# Shaping a minibinder against a Kribbella DUF4265 protein

The target is a DUF4265 domain-containing protein from Kribbella.

Target sequence: MPTIIILSPDADGFELAKDRFEESIVDGFGAQAASLVPRAGDESPVDVAARIDRPGEPAFQIFHFRTGDSISTDGTDEQAVEVMLWARSILPDDPGGRIWAVDEAYNGHVELRTGMTKDDIEASRVDHAVDPPELLQTPRECTR

Starting binder: MSEYERRFEESINDPQGLAELLEAAFDALAKNYVGNQEAMELRFSIVSIVKKAPKQGKLDLDAGRKAMRLFFAVLRANQ

Predicted complex (target, then binder):
């Protein structure tokens, strides 16, 4: 299963402090199922991982980026959808920008809105081969 | 490997040069380290740096330098 990253294509759309992430993991997945593991090394892009281990499914992880502007998960398709819905629910109803879930290879994204269902996630996927996004403009455009 | 390090030394105070090098590092990580957790994390750290530059009016040179040093560490760890 490719990794899913939840981020914003806009500079200010996704902000989630480490402590808020940790609290939200416990609230959303339960203290019995969730283990929070600090990432060794001060310079790692990820500062804490949550391991979710529930009966009847593979264990999976949710990673908090040190900058607080993204999280990722290595779950199955169904687990990743759960993480997408959970993540959107803990971010502001009116965020500073759009909230996207992208696959690791950047083949597509889903724009996340409050109140979405699993079916909404599936129906909302944008295929980047068909509609290339502006998210990864080349670095040279950033220095002009 | 040595080409990236040479370009980095030449670009350490050059926002355009560093931005070009970050793009190259992103592409190399995406191509050569599929499924590598640290490479994935670094790629999306680079995305964060790049997406903020237009709003900030410039590339954050300190963040870019740090990302390139991590890229070199990933390359060395996987030789």
């Amino acid at each position: 299963m490719p990794t899913i990253i939840i981020l914003s294509p806009d500079a200010d759309g996704f902000e989630l402090a480490k402590d808020r992430f940790e609290e939200s993991i416990v609230d959303g997945f339960g203290a019995q199922a969730a283990s929070l593991v600090p990432r060794a090394g001060d310079e790692s892009p990820v500062d804490v991982a949550a391991r979710i281990d529930r009966p009847g499914e593979p264990a999976f992880q949710i990673f908090h980026f040190r900058t607080g502007d993204s999280i990722s998960t290595d779950g199955t398709d169904e687990q990743a959808v759960e993480v997408m819905l959970w993540a959107r629910s803990i971010l502001p109803d009116d965020p500073g920008g759009r909230i996207w879930a992208v696959d690791e290879a950047y083949n597509g994204h889903v724009e996340l809105r409050t109140g979405m269902t699993k079916d909404d996630i599936e129906a909302s996927r944008v295929d980047h081969a068909v509609d290339p996004p502006e998210l990864l403009q080349t670095p040279r455009e950033c220095t002009r | 490997m040595s080409e990236y390090e040479r370009r980095f030394e030449e670009s350490i105070n050059d926002p355009q040069g560093l931005a070009e090098l970050l793009e190259a590092a992103f592409d190399a990580l995406a191509k050569n380290y599929v499924g590598n957790q640290e490479a994935m994390e670094l790629r999306f750290s680079i995305v964060s740096i790049v997406k903020k530059a237009p709003k900030q009016g410039k590339l954050d040179l300190d963040a870019g330098r740090k990302a390139m040093r991590l890229f070199f560490a990933v390359l060395r760890a996987n030789q």

All structures and outcomes here are a model's predictions, plausible but untested by experiment.

## Helix 3 and neighboring helix 4

The first round tries Arg43→His + Lys66→Tyr on the starting binder, our initial incumbent. Arg43, in helix 3, forms a salt bridge with target Glu104 and hydrogen-bonds to its backbone; Lys66, in helix 4, has no lasting partner. The pair is computed to be unfavorable. The variant cannot be placed reliably on the target, so the cause stays open.

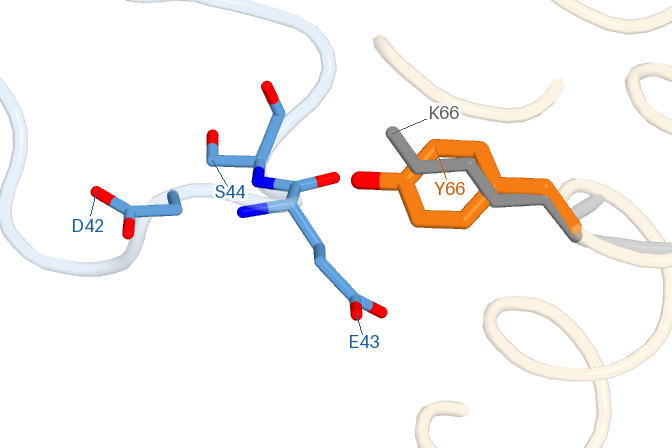
Lys66→Tyr overlaid on the earlier pose, with the old side chain gray, the new one orange, and target Asp42, Glu43 and Ser44 blue. The close-ups each come from a single predicted structure, whose polar contacts are dashed; the discussion ignores those that don't recur across predictions.

Lys66→Asp + Leu70→Lys alters that same lysine and a helix 4 leucine resting against target Glu43 and Pro45. The result is inferior by the score, with no dependable pose. Charging a nonpolar contact may hurt, though neither mutation is tested alone.

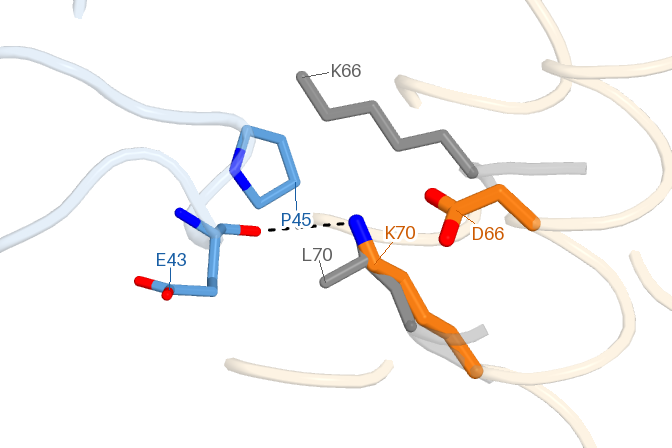
Leu70→Lys + Lys66→Asp near target Glu43 and Pro45.

Next comes Phe44→Glu + Lys66→Arg. Phe44, in helix 3, covers target Ile5, Leu7, Phe65 and Val102. This combination is computed to be unfavorable, and its placement is uncertain. A carboxylate would probably be costly to bury on such a greasy patch.

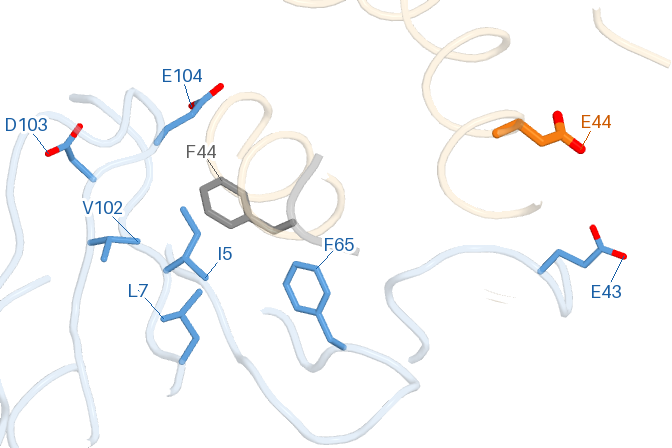
Phe44→Glu overlaid on the earlier pose, by target Ile5, Leu7, Phe65 and Val102.

Met40→Arg + Phe44→Ala replaces that ring and the methionine a turn away, which touches target Thr3, Ile5 and Glu104. By the score, it is inferior. No clear binding arrangement emerges, plausibly because the pair removes much of the helix's hydrophobic surface.

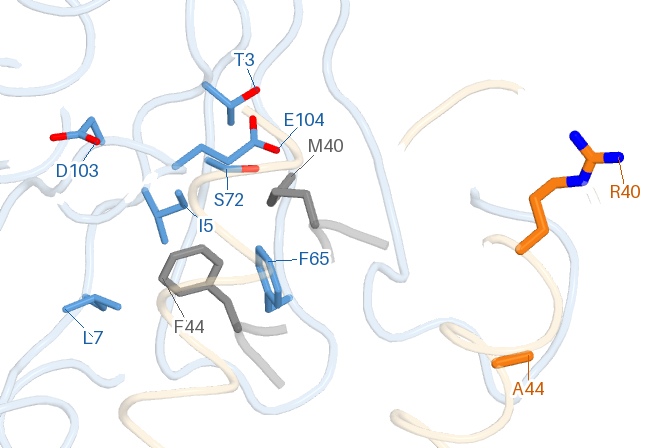
Phe44→Ala + Met40→Arg overlaid on the earlier pose, by target Thr3, Ile5, Leu7 and Phe65.

Met40→Thr + Ser45→Phe changes the methionine along with a helix 3 serine lying against target Pro45. The outcome is about neutral, so the incumbent stays. Thr40 meets target Pro2 and hydrogen-bonds to Glu104, Phe45 covers target Pro45 and Thr67, and binder Glu41 leaves target Phe65. Gains and losses may cancel.

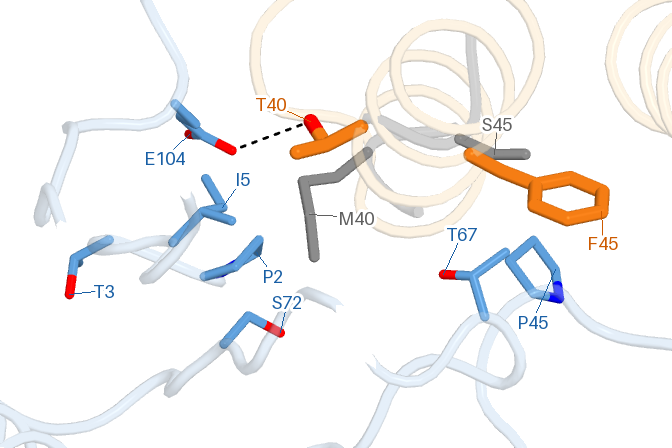
Met40→Thr + Ser45→Phe among target Pro2, Pro45, Thr67 and Glu104.

Arg43→Asn + Lys51→Tyr swaps the arginine paired with target Glu104 and a helix 3 lysine that hydrogen-bonds to the backbone of target Ser8. The round is computed to be unfavorable. Without a trustworthy pose, contacts cannot explain why.

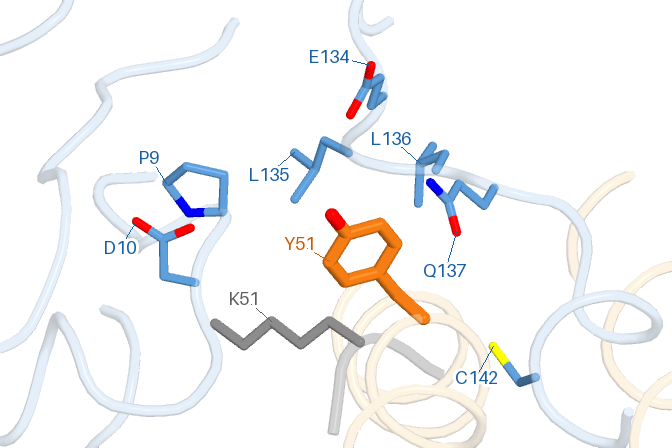
Lys51→Tyr overlaid on the earlier pose, near target Pro9, Asp10 and Leu135.

## Helix 2, the loop and the start of helix 3

Ala30→Thr + Phe44→Val combines a helix 2 position lacking a regular partner with the ring on the target's hydrophobic patch. It is far superior by the score and becomes the incumbent. Val44 still contacts target Ile5 and Phe65, while Thr30 grazes target Ala105. The binder shifts, bringing its Phe26 onto target Tyr106 and its Met40 onto target Phe65 and Ser72. A compact hydrophobe may let the surrounding surface settle closer, although the credit belongs to the pair.

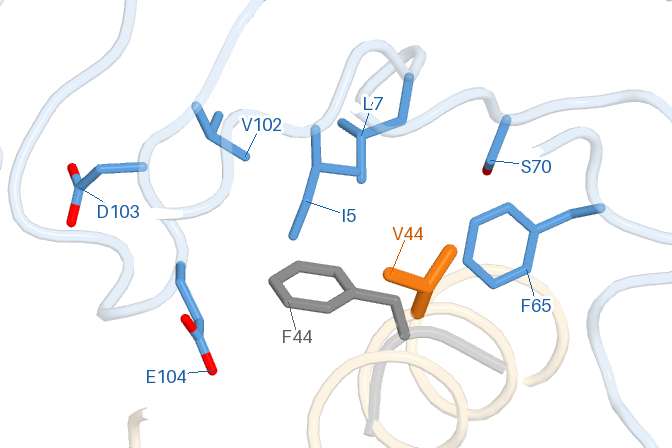
Phe44→Val facing target Ile5, Leu7, Phe65 and Val102.

Gly35→Ser adds a side chain in the binder's loop, where the glycine backbone hydrogen-bonds to target Glu104. The mutation is computed to be strongly unfavorable, and no reliable pose remains. Glycine allows backbone angles that other residues resist, and this loop may depend on them.

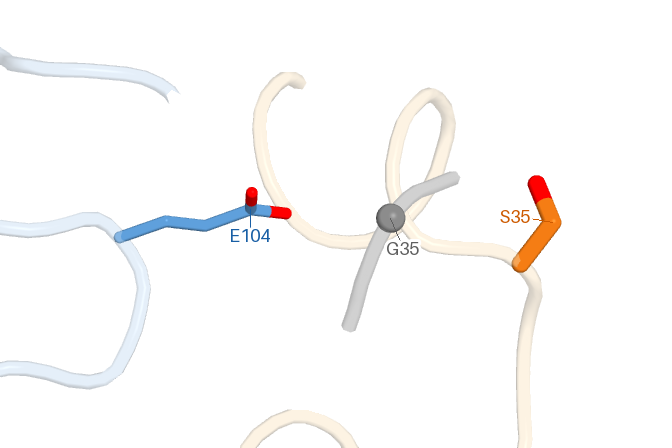
Gly35→Ser overlaid on the earlier pose, beside target Glu104.

In Gln16→Glu + Met40→Thr, the helix 2 glutamine only brushes target Arg140, whereas the methionine now spans target Thr3, Ile5, Phe65, Ser72 and Glu104. The variant is inferior by the score. Glu16 skims target Thr143, and Thr40 touches target Thr3 and hydrogen-bonds to Glu104. Threonine's shorter reach is a plausible cause, though not an isolated one.

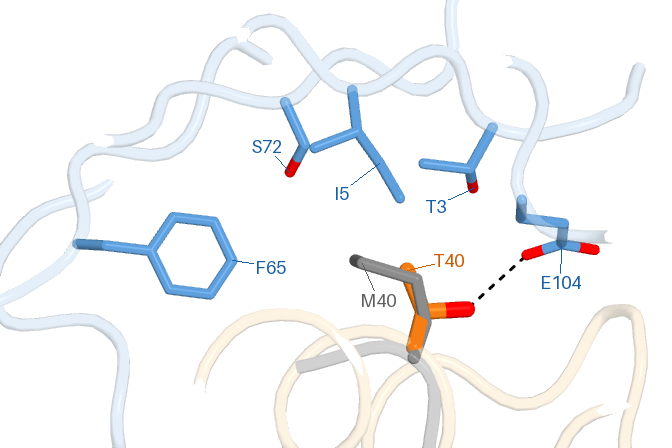
Met40→Thr among target Thr3, Ile5, Phe65, Ser72 and Glu104.

Glu41→Ile replaces a helix 3 residue that forms a salt bridge with target Arg39 and lies against Pro45, Val46 and Phe65. By the score, this is far inferior. The binder's placement becomes uncertain, perhaps because isoleucine offers nonpolar surface but no charge to answer the arginine.

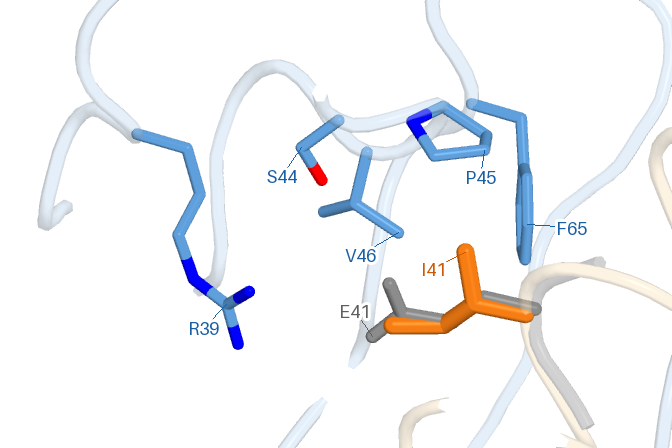
Glu41→Ile near target Arg39, Pro45, Val46 and Phe65.

A turn earlier, Gln37→Met changes a residue in faint contact with target Arg39 and Phe63. It is computed to be highly unfavorable. Met37 does settle against target Phe63, so the contacts leave this loss unexplained.

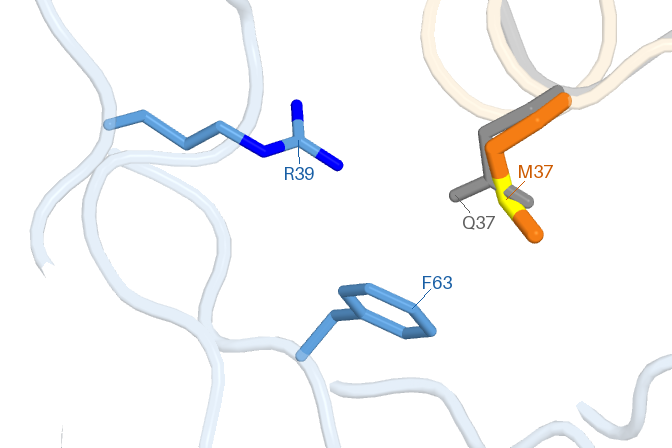
Gln37→Met beside target Arg39 and Phe63.

Val34→Met + Glu41→Lys enlarges a loop residue grazing target Glu104 and reverses the charge facing target Arg39. The pair is far inferior by the score. The binder sits differently, with Met34 on target Asp10 and Ala11 and Lys41 on target Tyr106. As with isoleucine, losing the salt bridge may undermine the earlier pose.

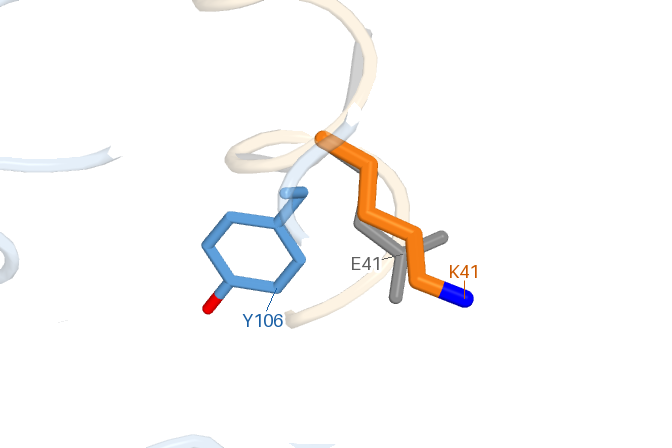
Glu41→Lys by target Tyr106, with the old binder overlaid on the variant's pose.

## Along the target's loops

Glu20→Ala + Lys55→Glu alters a helix 2 residue with no stable contact and a helix 3 lysine salt-bridged to target Asp12. The change is computed to be unfavorable. Ala20 remains unengaged, while Glu55 puts negative charge beside that aspartate, suggesting repulsion.

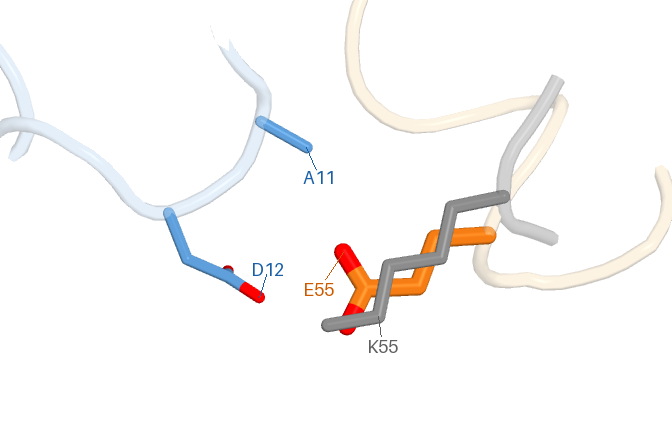
Lys55→Glu next to target Ala11 and Asp12.

Ser45→Leu revisits the serine against target Pro45. Superior by the score, it joins the incumbent. Leu45 keeps the contact, and its nonpolar side chain probably suits the proline ring better than a hydroxyl does. Elsewhere, binder Lys51 reaches target Asp10, while binder Lys66 loses a hydrogen bond to the backbone of target Asp42.

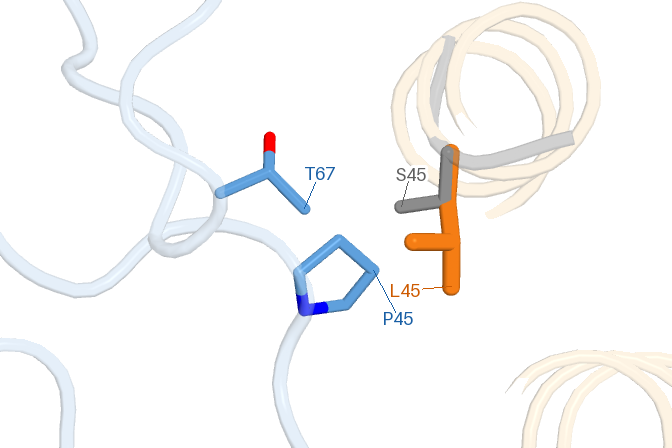
Ser45→Leu beside target Pro45 and Thr67.

Val34→Gly + Leu42→Val trims a loop residue and a helix 3 residue that lightly touch target Glu104 and Pro45, respectively. The score is essentially level, and neither is kept. Both contacts stay faint, which may explain the tolerance. Binder Arg43 gains a hydrogen bond to the backbone of target Glu104, binder Lys66 meets target Glu43 but nears the like-charged Arg66, and binder Lys51 leaves target Asp10.

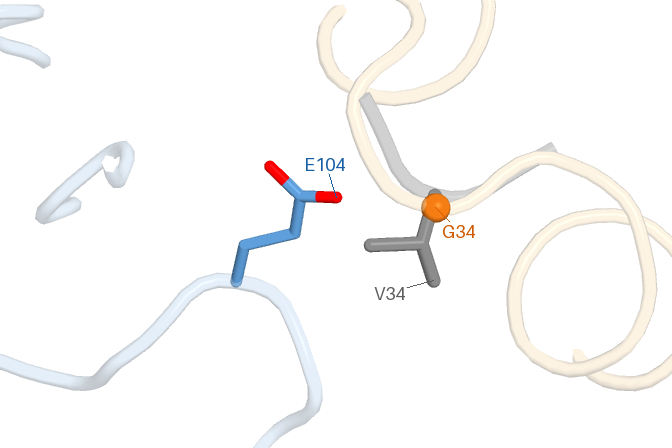
Val34→Gly near target Glu104.

Leu42→Val + Arg43→Ser repeats the trim beside target Pro45 and removes the arginine's salt bridge to target Glu104. The pair is computed to be favorable and is carried forward. Val42 and Ser43 merely skim target Pro45 and Tyr106, respectively. However, binder Thr30 now rests on target Ala105 and Tyr106, and binder Val34 on target Glu104, while binder Glu23 leaves target Leu136 and binder Met40 leaves target Glu104. Closer packing around the binder's loop may outweigh these losses. The previous round points toward serine as the cause, without isolating it.

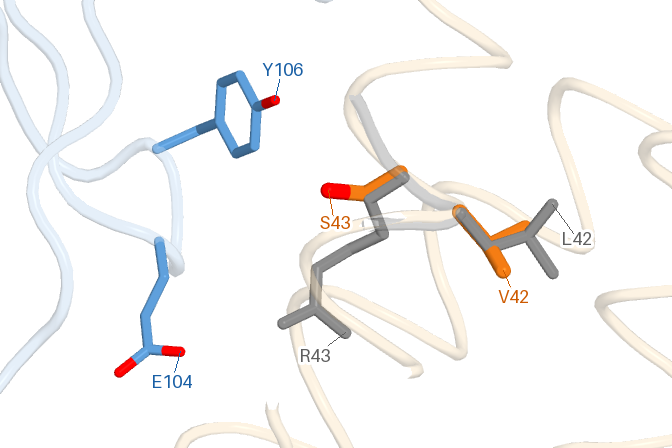
Arg43→Ser + Leu42→Val with target Glu104 and Tyr106.

Val34→Ala + Pro54→Arg changes the loop valine, now against target Glu104 and Ala105, and a helix 3 proline on target Cys142. It is computed to be roughly neutral, leaving the incumbent in place. Arg54 touches target Pro139 and hydrogen-bonds to the backbones of Glu134, Leu135 and Gln137. Losses may offset this: Ala34 only grazes target Glu104, binder Lys52 loses its salt bridge to target Asp69, and binder Lys66 its hydrogen bond to target Asp42.

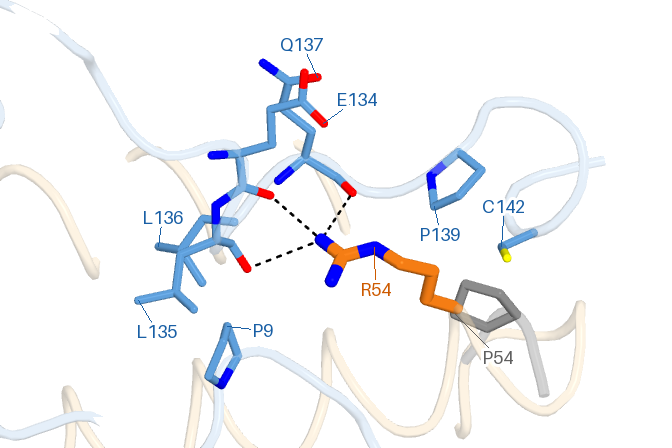
Pro54→Arg among target Glu134, Leu135, Gln137, Pro139 and Cys142.

## The whole interface

The best design carries Ala30→Thr + Leu42→Val + Arg43→Ser + Phe44→Val + Ser45→Leu. It is far superior to the start by the score, and its interface is predicted with confidence.

Final binder: MSEYERRFEESINDPQGLAELLEAAFDALTKNYVGNQEAMEVSVLIVSIVKKAPKQGKLDLDAGRKAMRLFFAVLRANQ

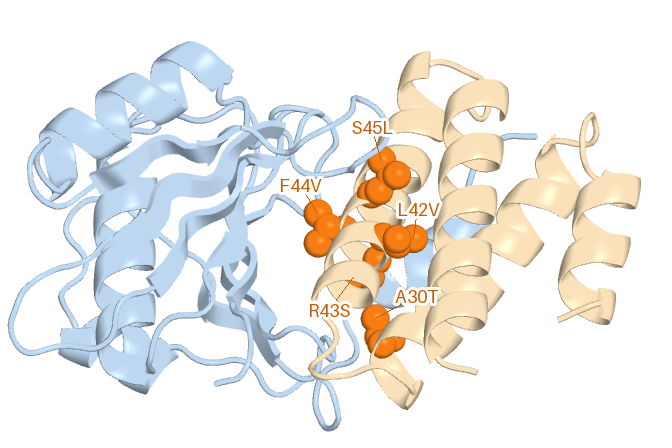
The final complex, with the target pale blue, the binder pale orange and side chains that differ from the start as orange spheres.

The predictions favor a well-fitted hydrophobic center on helix 3: a long Met40 and compact Val44 against target Ile5 and Phe65, with Leu45 and helix 4's Leu70 on target Pro45. Alongside, binder Phe26, Thr30, Val34 and Val47 cover the target loop from Glu104 to Tyr106, where a small residue at binder position 43 can replace a salt-bridging arginine.

Around that center they favor complementary charges, with binder Glu41 facing target Arg39, binder Lys51 and Lys52 facing target Asp69, and binder Lys55 facing target Asp12. Single mutations argue most clearly for keeping the binder's Gly35, Gln37 and Glu41. Paired mutations suggest, less firmly, avoiding charge at binder positions 40, 44 and 70, and an acid at 55.